The target is a thiol-disulfide isomerase/thioredoxin from Oceanobacillus.

Target sequence: MKINDRMPDLDESGTWINSSGVRTEDLIGQIPTLIYFWSISCELCEKSLPLINQLRDELQGKLQVISVHTSLSESDNNLPAIREAALEKNITEPLFVDLDETLSTTFNFRYVPAYYVFDENGMLRHSQSGSGNIHLLRRRLERVLKENS

Starting minibinder sequence: SVREFFSKMSKEELKEAFDFLYDLKHDVEDEGAKYSPGFIMPEVEIILDSIDEMMFIVLDLLDEIKRNQ

The two are predicted to dock like this:
């Protein structure tokens, strides 16, 4: 994905945890959105999730957060294990389980965790892979939030 | 410093620098994925973090130019 690309359609009728489903149209026109991708087999994701959760909690009401599980192998397509991991890792936001990898293919990231920051109009303002610079992600979120106000 | 390097650029040069860094980021991601698909190598992560920091600096400088116009 490139800067100013529109947020891809989320499959409301797909597999969701913590939600009955989310439509992209429901995210546009209100506040910015963070969509991030992780996998149960990703150790770097495990280290990043507590920091993402802190961001989510600090920015409650100012930022919409959508979690997406992507599979790095067929063994990652274990919905009971994904549900258990989401609970253990305190993922409380809507979580889409990308079982057929349609959404992941559309976003076209190479590594997890992957982060995508969309403005209130659903336009991509920042993308980032690799967890090591949550500080950069926070700065970009703050910039997008400032532009929205 | 890296910020000083970019601060000498014009608005058009900064836009070109951003496009170059964005394409370079994709090239580095694609090249790294040939060796470790899905799992980022530490060396690749460092390079991508540096590119992302430069892209942030360029965007910040473009905003400063816009505010001063």
């Amino acid at each position: 994905m490139k800067i100013n690309d529109r947020m891809p359609d989320l499959d409301e009728s797909g597999t969701w945890i913590n939600s009955s489903g989310v439509r992209t149209e429901d995210l546009i026109g209100q506040i910015p959105t963070l969509i991030y991708f992780w996998s149960i087999s990703c150790e770097l994701c495990e280290k990043s999730l507590p920091l993402i959760n802190q961001l989510r909690d600090e920015l409650q009401g100012k930022l919409q957060v959508i979690s997406v599980h992507t599979s790095l192998s067929e063994s990652d397509n274990n919905l009971p294990a994904i549900r258990e991991a989401a609970l253990e890792k305190n993922i409380t936001e809507p979580l889409f389980v990308d079982l057929d990898e349609t959404l992941s293919t559309t976003f076209n990231f190479r590594y997890v965790p992957a982060y995508y920051v969309f403005d209130e109009n659903g336009m991509l303002r920042h993308s980032q892979s690799g967890s090591g610079n949550i500080h950069l992600l926070r700065r970009r979120l703050e910039r997008v939030l400032k532009e929205n106000s | 410093s890296v910020r000083e390097f970019f601060s000498k650029m014009s608005k058009e040069e900064l836009k070109e620098a951003f496009d170059f860094l964005y394409d370079l980021k994709h090239d580095v991601e694609d090249e790294g994925a040939k060796y470790s698909p899905g799992f980022i190598m530490p060396e690749v992560e460092i390079i991508l973090d540096s590119i992302d920091e430069m892209m942030f600096i360029v965007l910040d400088l473009l905003d400063e130019i816009k505010r001063n116009q």

All structures and changes in binding described here come from computation, not from experiment.

## Mutant 1: G38->Y

Binder G38 lies in a loop and makes a backbone-to-backbone hydrogen bond with target R110. Tyrosine here is predicted to strengthen binding greatly, so this mutant becomes the baseline, the best design so far and the one on which further replacements are made.

Y38 keeps that bond, adds another to the backbone of target V112 and rests against target L72, while binder F39 gains contact with target C42. The ring probably helps seat the loop by covering surface that glycine cannot reach.

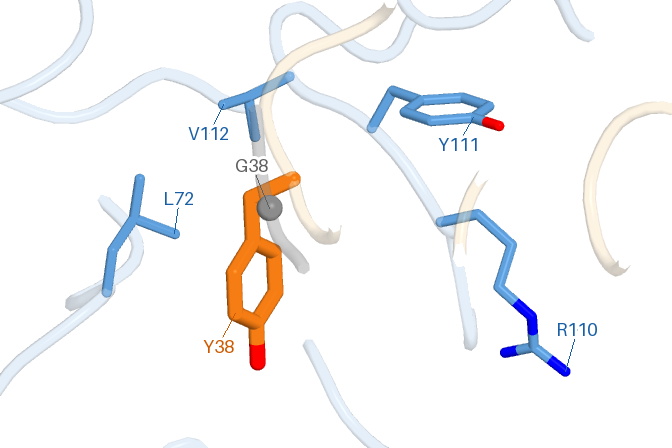
G38->Y, with the old residue in gray, the new side chain in orange and target L72, R110, Y111 and V112 in blue. Here and below, any dashes link polar atoms that lie close in one sampled model; the description keeps to bonds found in a majority of the models.

## Mutant 2: E45->A + Q69->E

In binder helix 3, E45 touches target S131 and hydrogen-bonds to the backbone of G132; the binder's terminal Q69 has no lasting contact. The modelled interaction gets much weaker, and the pair is dropped.

Neither new residue engages the target steadily. Losing the glutamate's contacts is the likelier cause, although the two replacements are not tested separately.

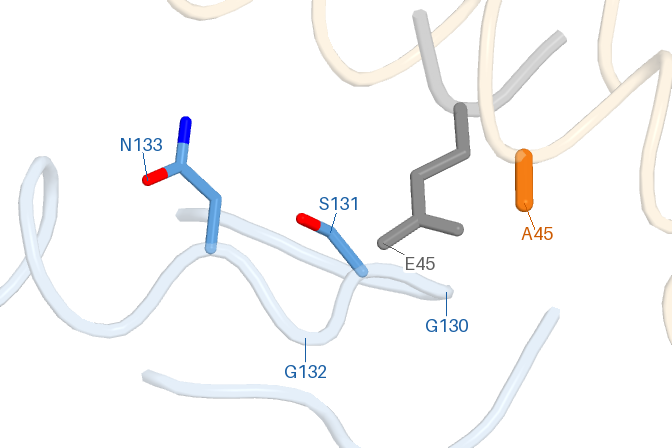
E45->A beside target G130, S131, G132 and N133.

## Mutant 3: D49->N

Binder D49, also in helix 3, hydrogen-bonds to target S131 and lies against N133. Predicted binding is essentially unchanged, so the baseline stands.

N49 only grazes target N133, while binder V44 gains contact with target Y111. Either the aspartate contributes little or the gain offsets the loss.

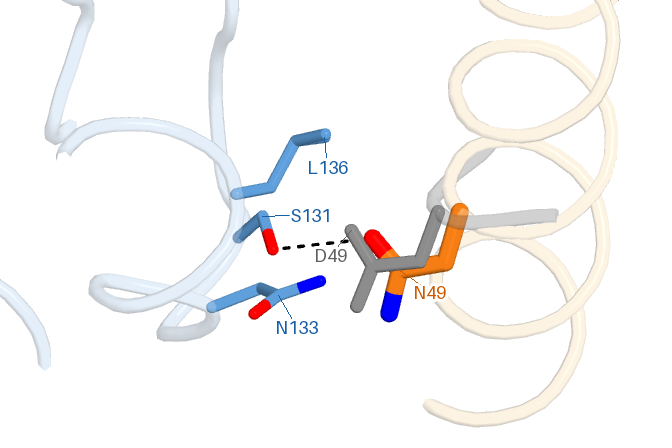
D49->N with target S131, N133 and L136.

## Mutant 4: D52->H

Further along helix 3, binder D52 rests on target L136. Histidine is predicted to weaken binding and is not kept.

H52 touches target Q128 as well as L136, and other contacts appear. However, binder E53 loses its salt bridge to target R139, and binder E45 its bond to target G132. A negative charge may suit this arginine-rich neighborhood better than a bulky ring.

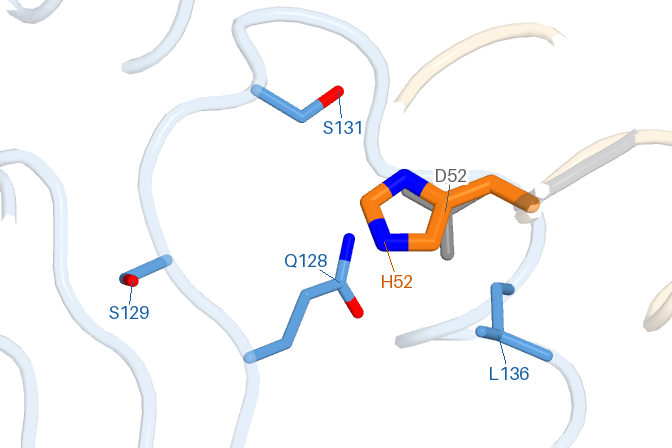
D52->H near target Q128, S129, S131 and L136, with the old binder laid onto the new pose.

## Mutant 5: D52->K

The same binder aspartate, next to target L136, now becomes lysine. The modelled interaction is far weaker, and D52 stays.

K52 still touches target L136 and reaches the backbone of S129, but binder E29 and E45 lose hydrogen bonds. A positive charge near target R139 and R140 is plausibly unfavorable, which would explain why reversing the charge costs more than histidine does.

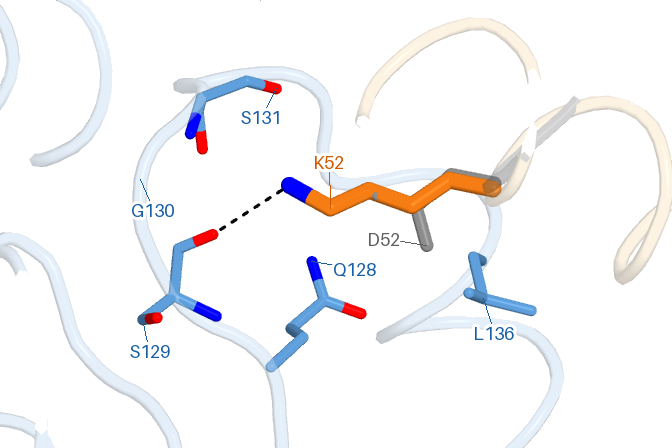
D52->K among target Q128, S129, S131 and L136, with the old binder overlaid on the new pose.

## Mutant 6: I40->P

Binder loop residue I40 nestles against target Y111 and G130. With proline, predicted binding weakens sharply, so isoleucine remains.

P40 retains both contacts and adds target L44, yet binder helix 2 loses contacts with target I3, S127 and Y111. Proline restricts the backbone and may alter how the loop positions that helix.

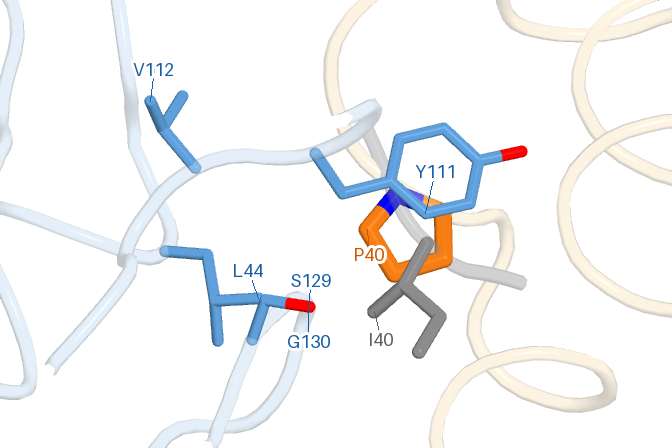
I40->P with target L44, Y111, V112 and G130.

## Mutant 7: Y22->M + E53->D

Binder Y22, in helix 2, hydrogen-bonds to the backbone of target M1 and touches K2 and I3. Binder E53, in helix 3, forms a salt bridge with target R139. Together the replacements are predicted to weaken binding greatly, and neither is kept.

The binder cannot be placed reliably, so its new contacts are unknown. Methionine lacks tyrosine's hydroxyl and aspartate has less reach than glutamate, but neither can be singled out as the cause.

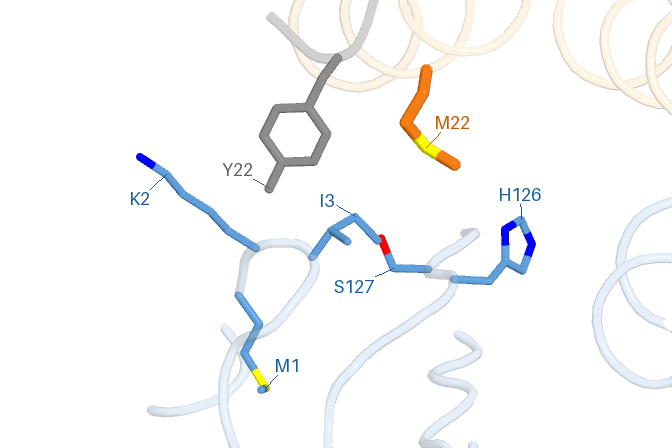
Y22->M with target M1, K2, I3, H126 and S127.

## Mutant 8: E29->A + S36->K + L48->F

Binder E29, in helix 2, touches target Y111, bonds to it through the backbone and also hydrogen-bonds to S129. Binder S36 in the loop and L48 in helix 3 only brush Y111, with L48 also skimming S129. The modelled interaction gets stronger, and all three replacements join the baseline.

F48 now sits against target Y111, A29 touches target R110 and Y111, and K36 remains peripheral. Several hydrogen bonds are lost, including that of binder E45 to target G132. Better packing around Y111 may outweigh them, though no single replacement can take the credit.

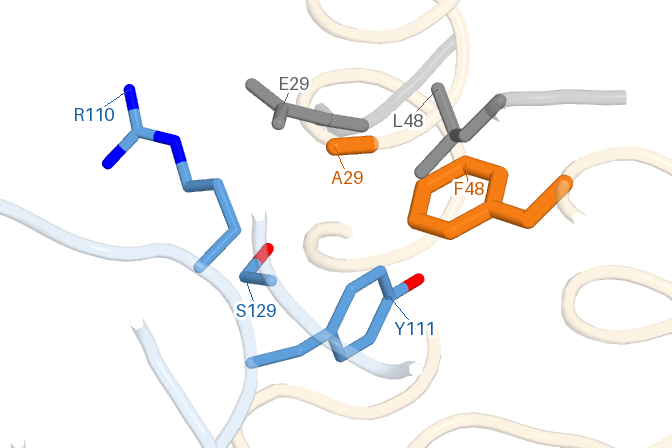
E29->A + L48->F around target R110, Y111 and S129.

## Mutant 9: H26->Q

From helix 2, binder H26 hydrogen-bonds to target S127. Glutamine is predicted to weaken binding, leaving the baseline as it is.

Q26 makes only glancing contact with that serine. The more rigid histidine probably holds its bonding atoms in place better than a flexible amide side chain does.

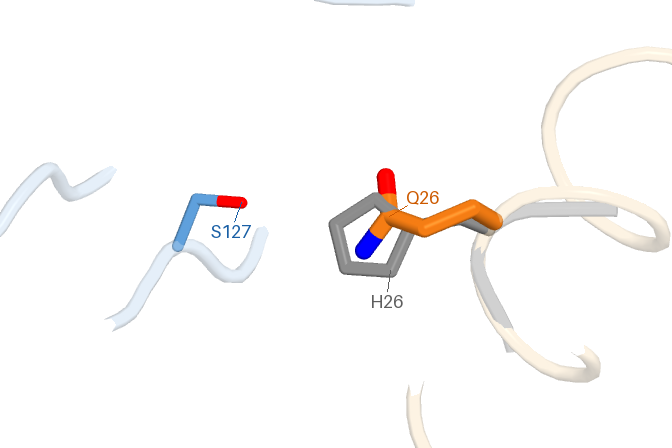
H26->Q next to target S127.

## Mutant 10: D52->N + L59->E

In this baseline, binder D52 lightly touches target S131 and L136. Binder L59, later in helix 3, lies against target R139 and bonds to it through the backbone. The pair makes the modelled interaction much weaker and is discarded.

E59 forms salt bridges with target R140 and R143, and N52 contacts target L136 and R140, but the binder shifts and helix 2 trades contacts. The new bridges may not repay that rearrangement. Losing the charge at position 52 could also matter, as in mutants 4 and 5.

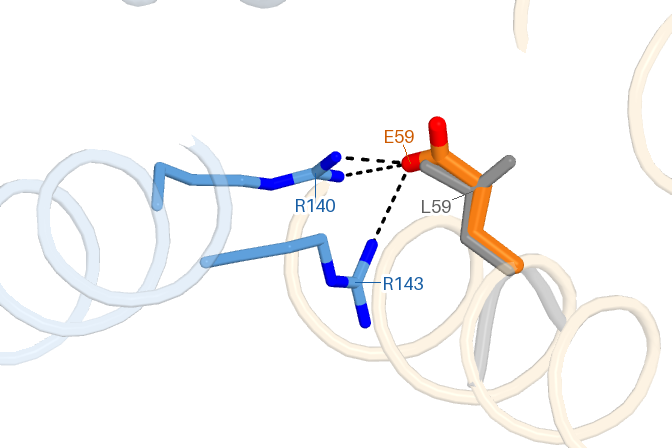
L59->E with target R140 and R143, the old binder superimposed on the new pose.

## Mutant 11: Y22->E + F56->D

Binder Y22 now touches target I3 and H126 and hydrogen-bonds to S127. Binder F56, in helix 3, leans on target H135 and R139. This combination is predicted to strengthen binding and becomes the baseline.

E22 touches target K2 and I3 and bonds to the I3 backbone, while D56 forms salt bridges with target R139 and R140. Binder D23 also pairs with target K2, and binder H26 switches from target S127 to the M1 backbone. Matching acids to two positive patches is the likely benefit, though the share of each is unknown.

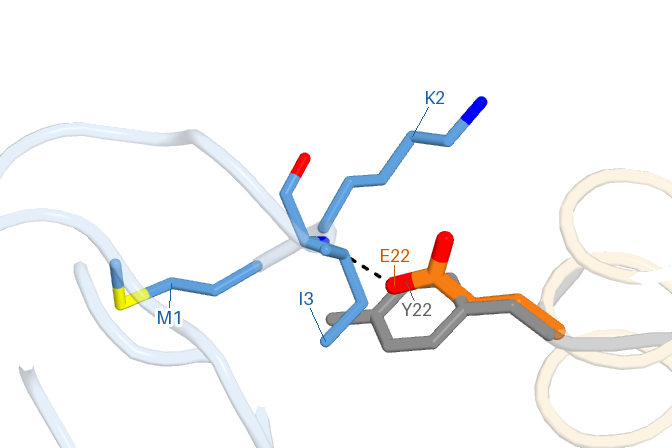
Y22->E by target M1, K2 and I3, with the old binder laid onto the new pose.

## Mutant 12: E22->V

Binder E22, which contacts target K2 and I3 and bonds to the I3 backbone, becomes valine. The modelled interaction gets weaker, so glutamate stays.

V22 keeps only the packing against I3, and binder D60 loses its salt bridge to target R143. A short nonpolar side chain seems unable to stand in for glutamate's reach and hydrogen bonding.

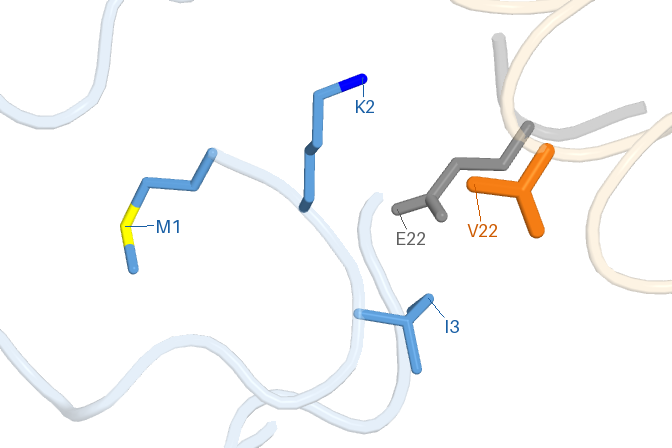
E22->V beside target M1, K2 and I3.

## Mutant 13: F39->Y

In the binder loop, F39 covers target C42, L72 and V112. Tyrosine leaves predicted binding about the same and is not adopted.

Y39 keeps the first two contacts and bonds to the backbone of target S41, but no longer rests on V112. The exchange appears even, suggesting that either ring serves.

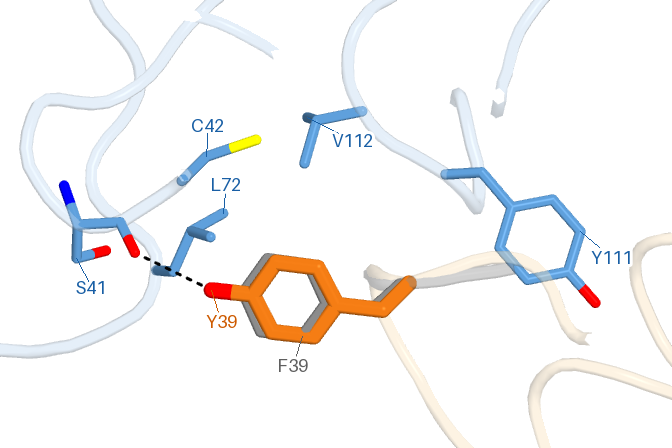
F39->Y among target S41, C42, L72 and V112.

## Mutant 14: A33->W

Binder A33, in helix 2, touches target R110, and its backbone hydrogen-bonds to Y111. Tryptophan is predicted to weaken binding severely, and alanine is retained.

W33 preserves both contacts, but binder Y38 loses its backbone bonds to target R110 and V112. The large ring probably pushes the neighboring loop out of position.

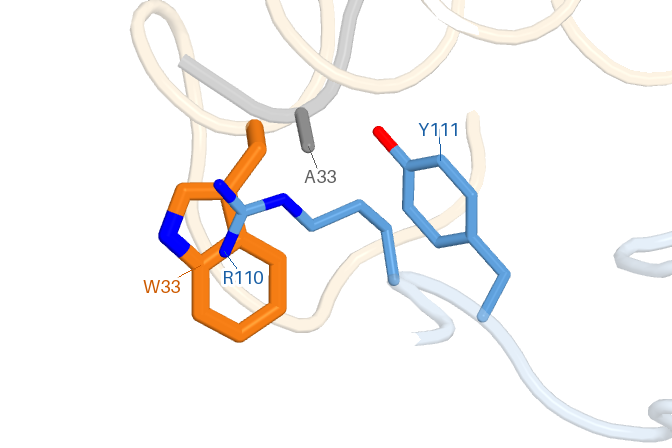
A33->W against target R110 and Y111.

## Mutant 15: K25->R

Binder K25, in helix 2, only skims target S127 and Q128. With arginine the modelled interaction becomes far weaker, so the baseline holds.

R25 hydrogen-bonds to target S131 and the S129 backbone, but the binder moves and its E22 leaves target K2 and I3 for R140. Even a replacement that conserves charge can apparently draw a binder away from better contacts.

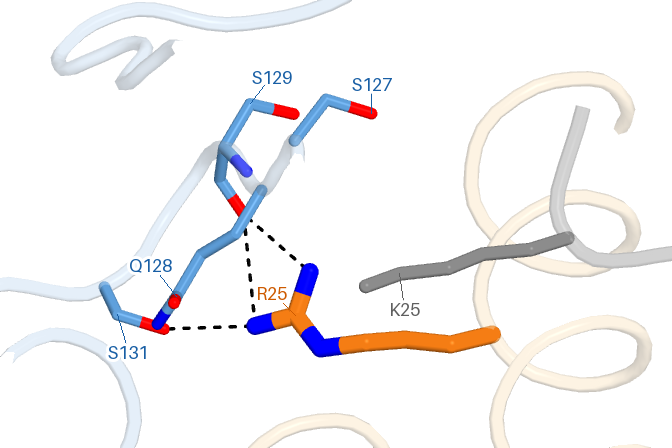
K25->R with target S127, Q128, S129 and S131.

## Mutant 16: D23->Q + A33->E

In helix 2, binder D23 forms a salt bridge with target K2, while binder A33 contacts target R110 and Y111. Predicted binding falls steeply, and both replacements are dropped.

Q23 reduces its bridge to a hydrogen bond, whereas E33 gains a bridge to target R110. These contacts alone do not explain so large a loss. Crowding at position 33 would fit the tryptophan result, but the lost charge at 23 may also contribute.

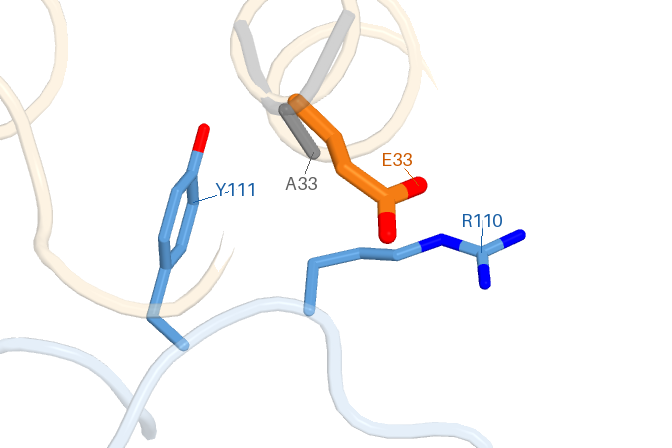
A33->E beside target R110 and Y111.

## Mutant 17: D19->E + D56->Y

Binder D19, in helix 2, pairs with target K2, and binder D56 with target R139 and R140. The modelled interaction gets much weaker, so both aspartates remain.

E19 finds no steady partner, and Y56 lies on target H135 and R139 without salt bridges. The binder shifts, taking its E22 away from target K2 and I3. Disrupting both charged patches at once is the probable cause.

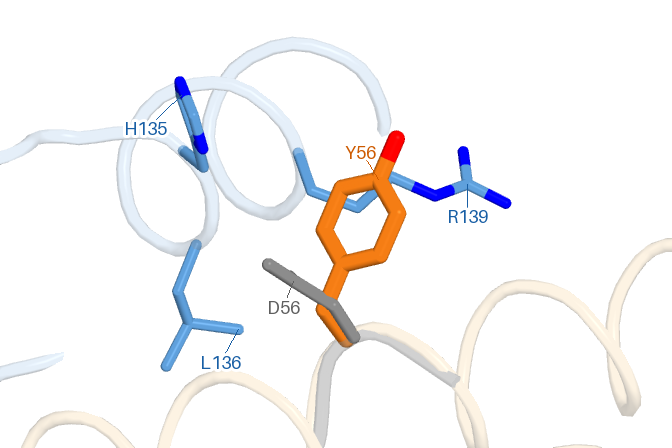
D56->Y near target H135, L136 and R139, with the old binder overlaid on the new pose.

## Mutant 18: L59->F

Binder L59 now rests against target R140 and R143. Phenylalanine makes no appreciable difference to predicted binding and is not carried forward.

F59 touches the same arginines, while binder D60 loses its salt bridge to target R143. The larger side chain seems to be tolerated without any net benefit.

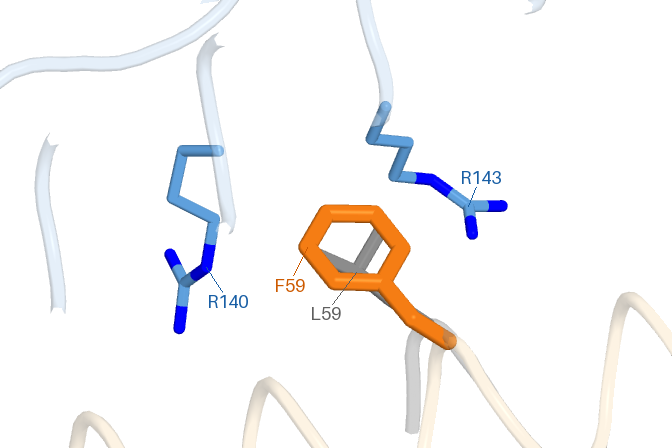
L59->F against target R140 and R143.

## The resulting design and its lessons

The best design is mutant 11, which carries G38->Y + E29->A + S36->K + L48->F + Y22->E + F56->D and is predicted to bind far more strongly than the starting minibinder.

Final sequence: SVREFFSKMSKEELKEAFDFLEDLKHDVADEGAKYKPYFIMPEVEIIFDSIDEMMDIVLDLLDEIKRNQ

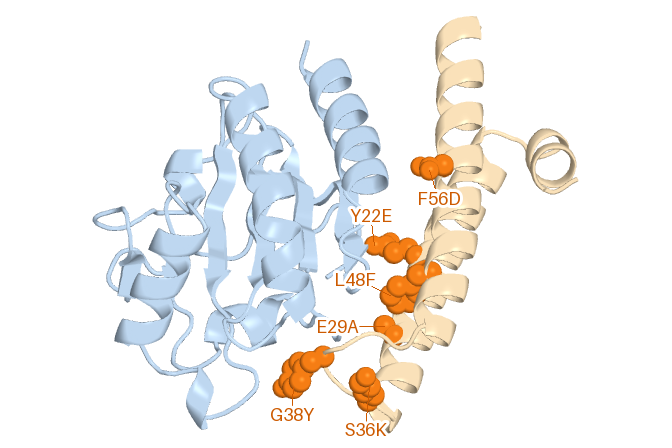
The whole final complex, with the target in pale blue, the binder in pale orange and side chains that differ from the start as orange spheres.

At the center of the interface, the predictions favor a binder loop whose backbone pairs with target R110 and V112. Tyrosine at binder position 38, against target L72, is the only replacement shown to help on its own. The loop also does well with phenylalanine or tyrosine at 39 and isoleucine at 40. Around target R110 and Y111, the favored binder has small residues at 29 and 33, an acid at 30, and hydrophobic side chains at 44 and 48.

On either side, the predictions favor acids facing the target's positive charges. Binder D19, E22 and D23 gather around target K2 and I3, with binder H26 bonding to the target's M1 backbone. Binder D52, D56, D60 and D63 line the target helix bearing R139, R140 and R143, where binder position 59 accepts leucine or phenylalanine. Several of these preferences rest on combined replacements or on modelled contacts alone.

The predictions argue against proline at binder position 40, larger side chains at 33, arginine at 25, valine at 22, glutamine at 26 and loss of the negative charge at 52. A new hydrogen bond or salt bridge often accompanies weaker predicted binding, so judge each replacement by what happens across the whole interface.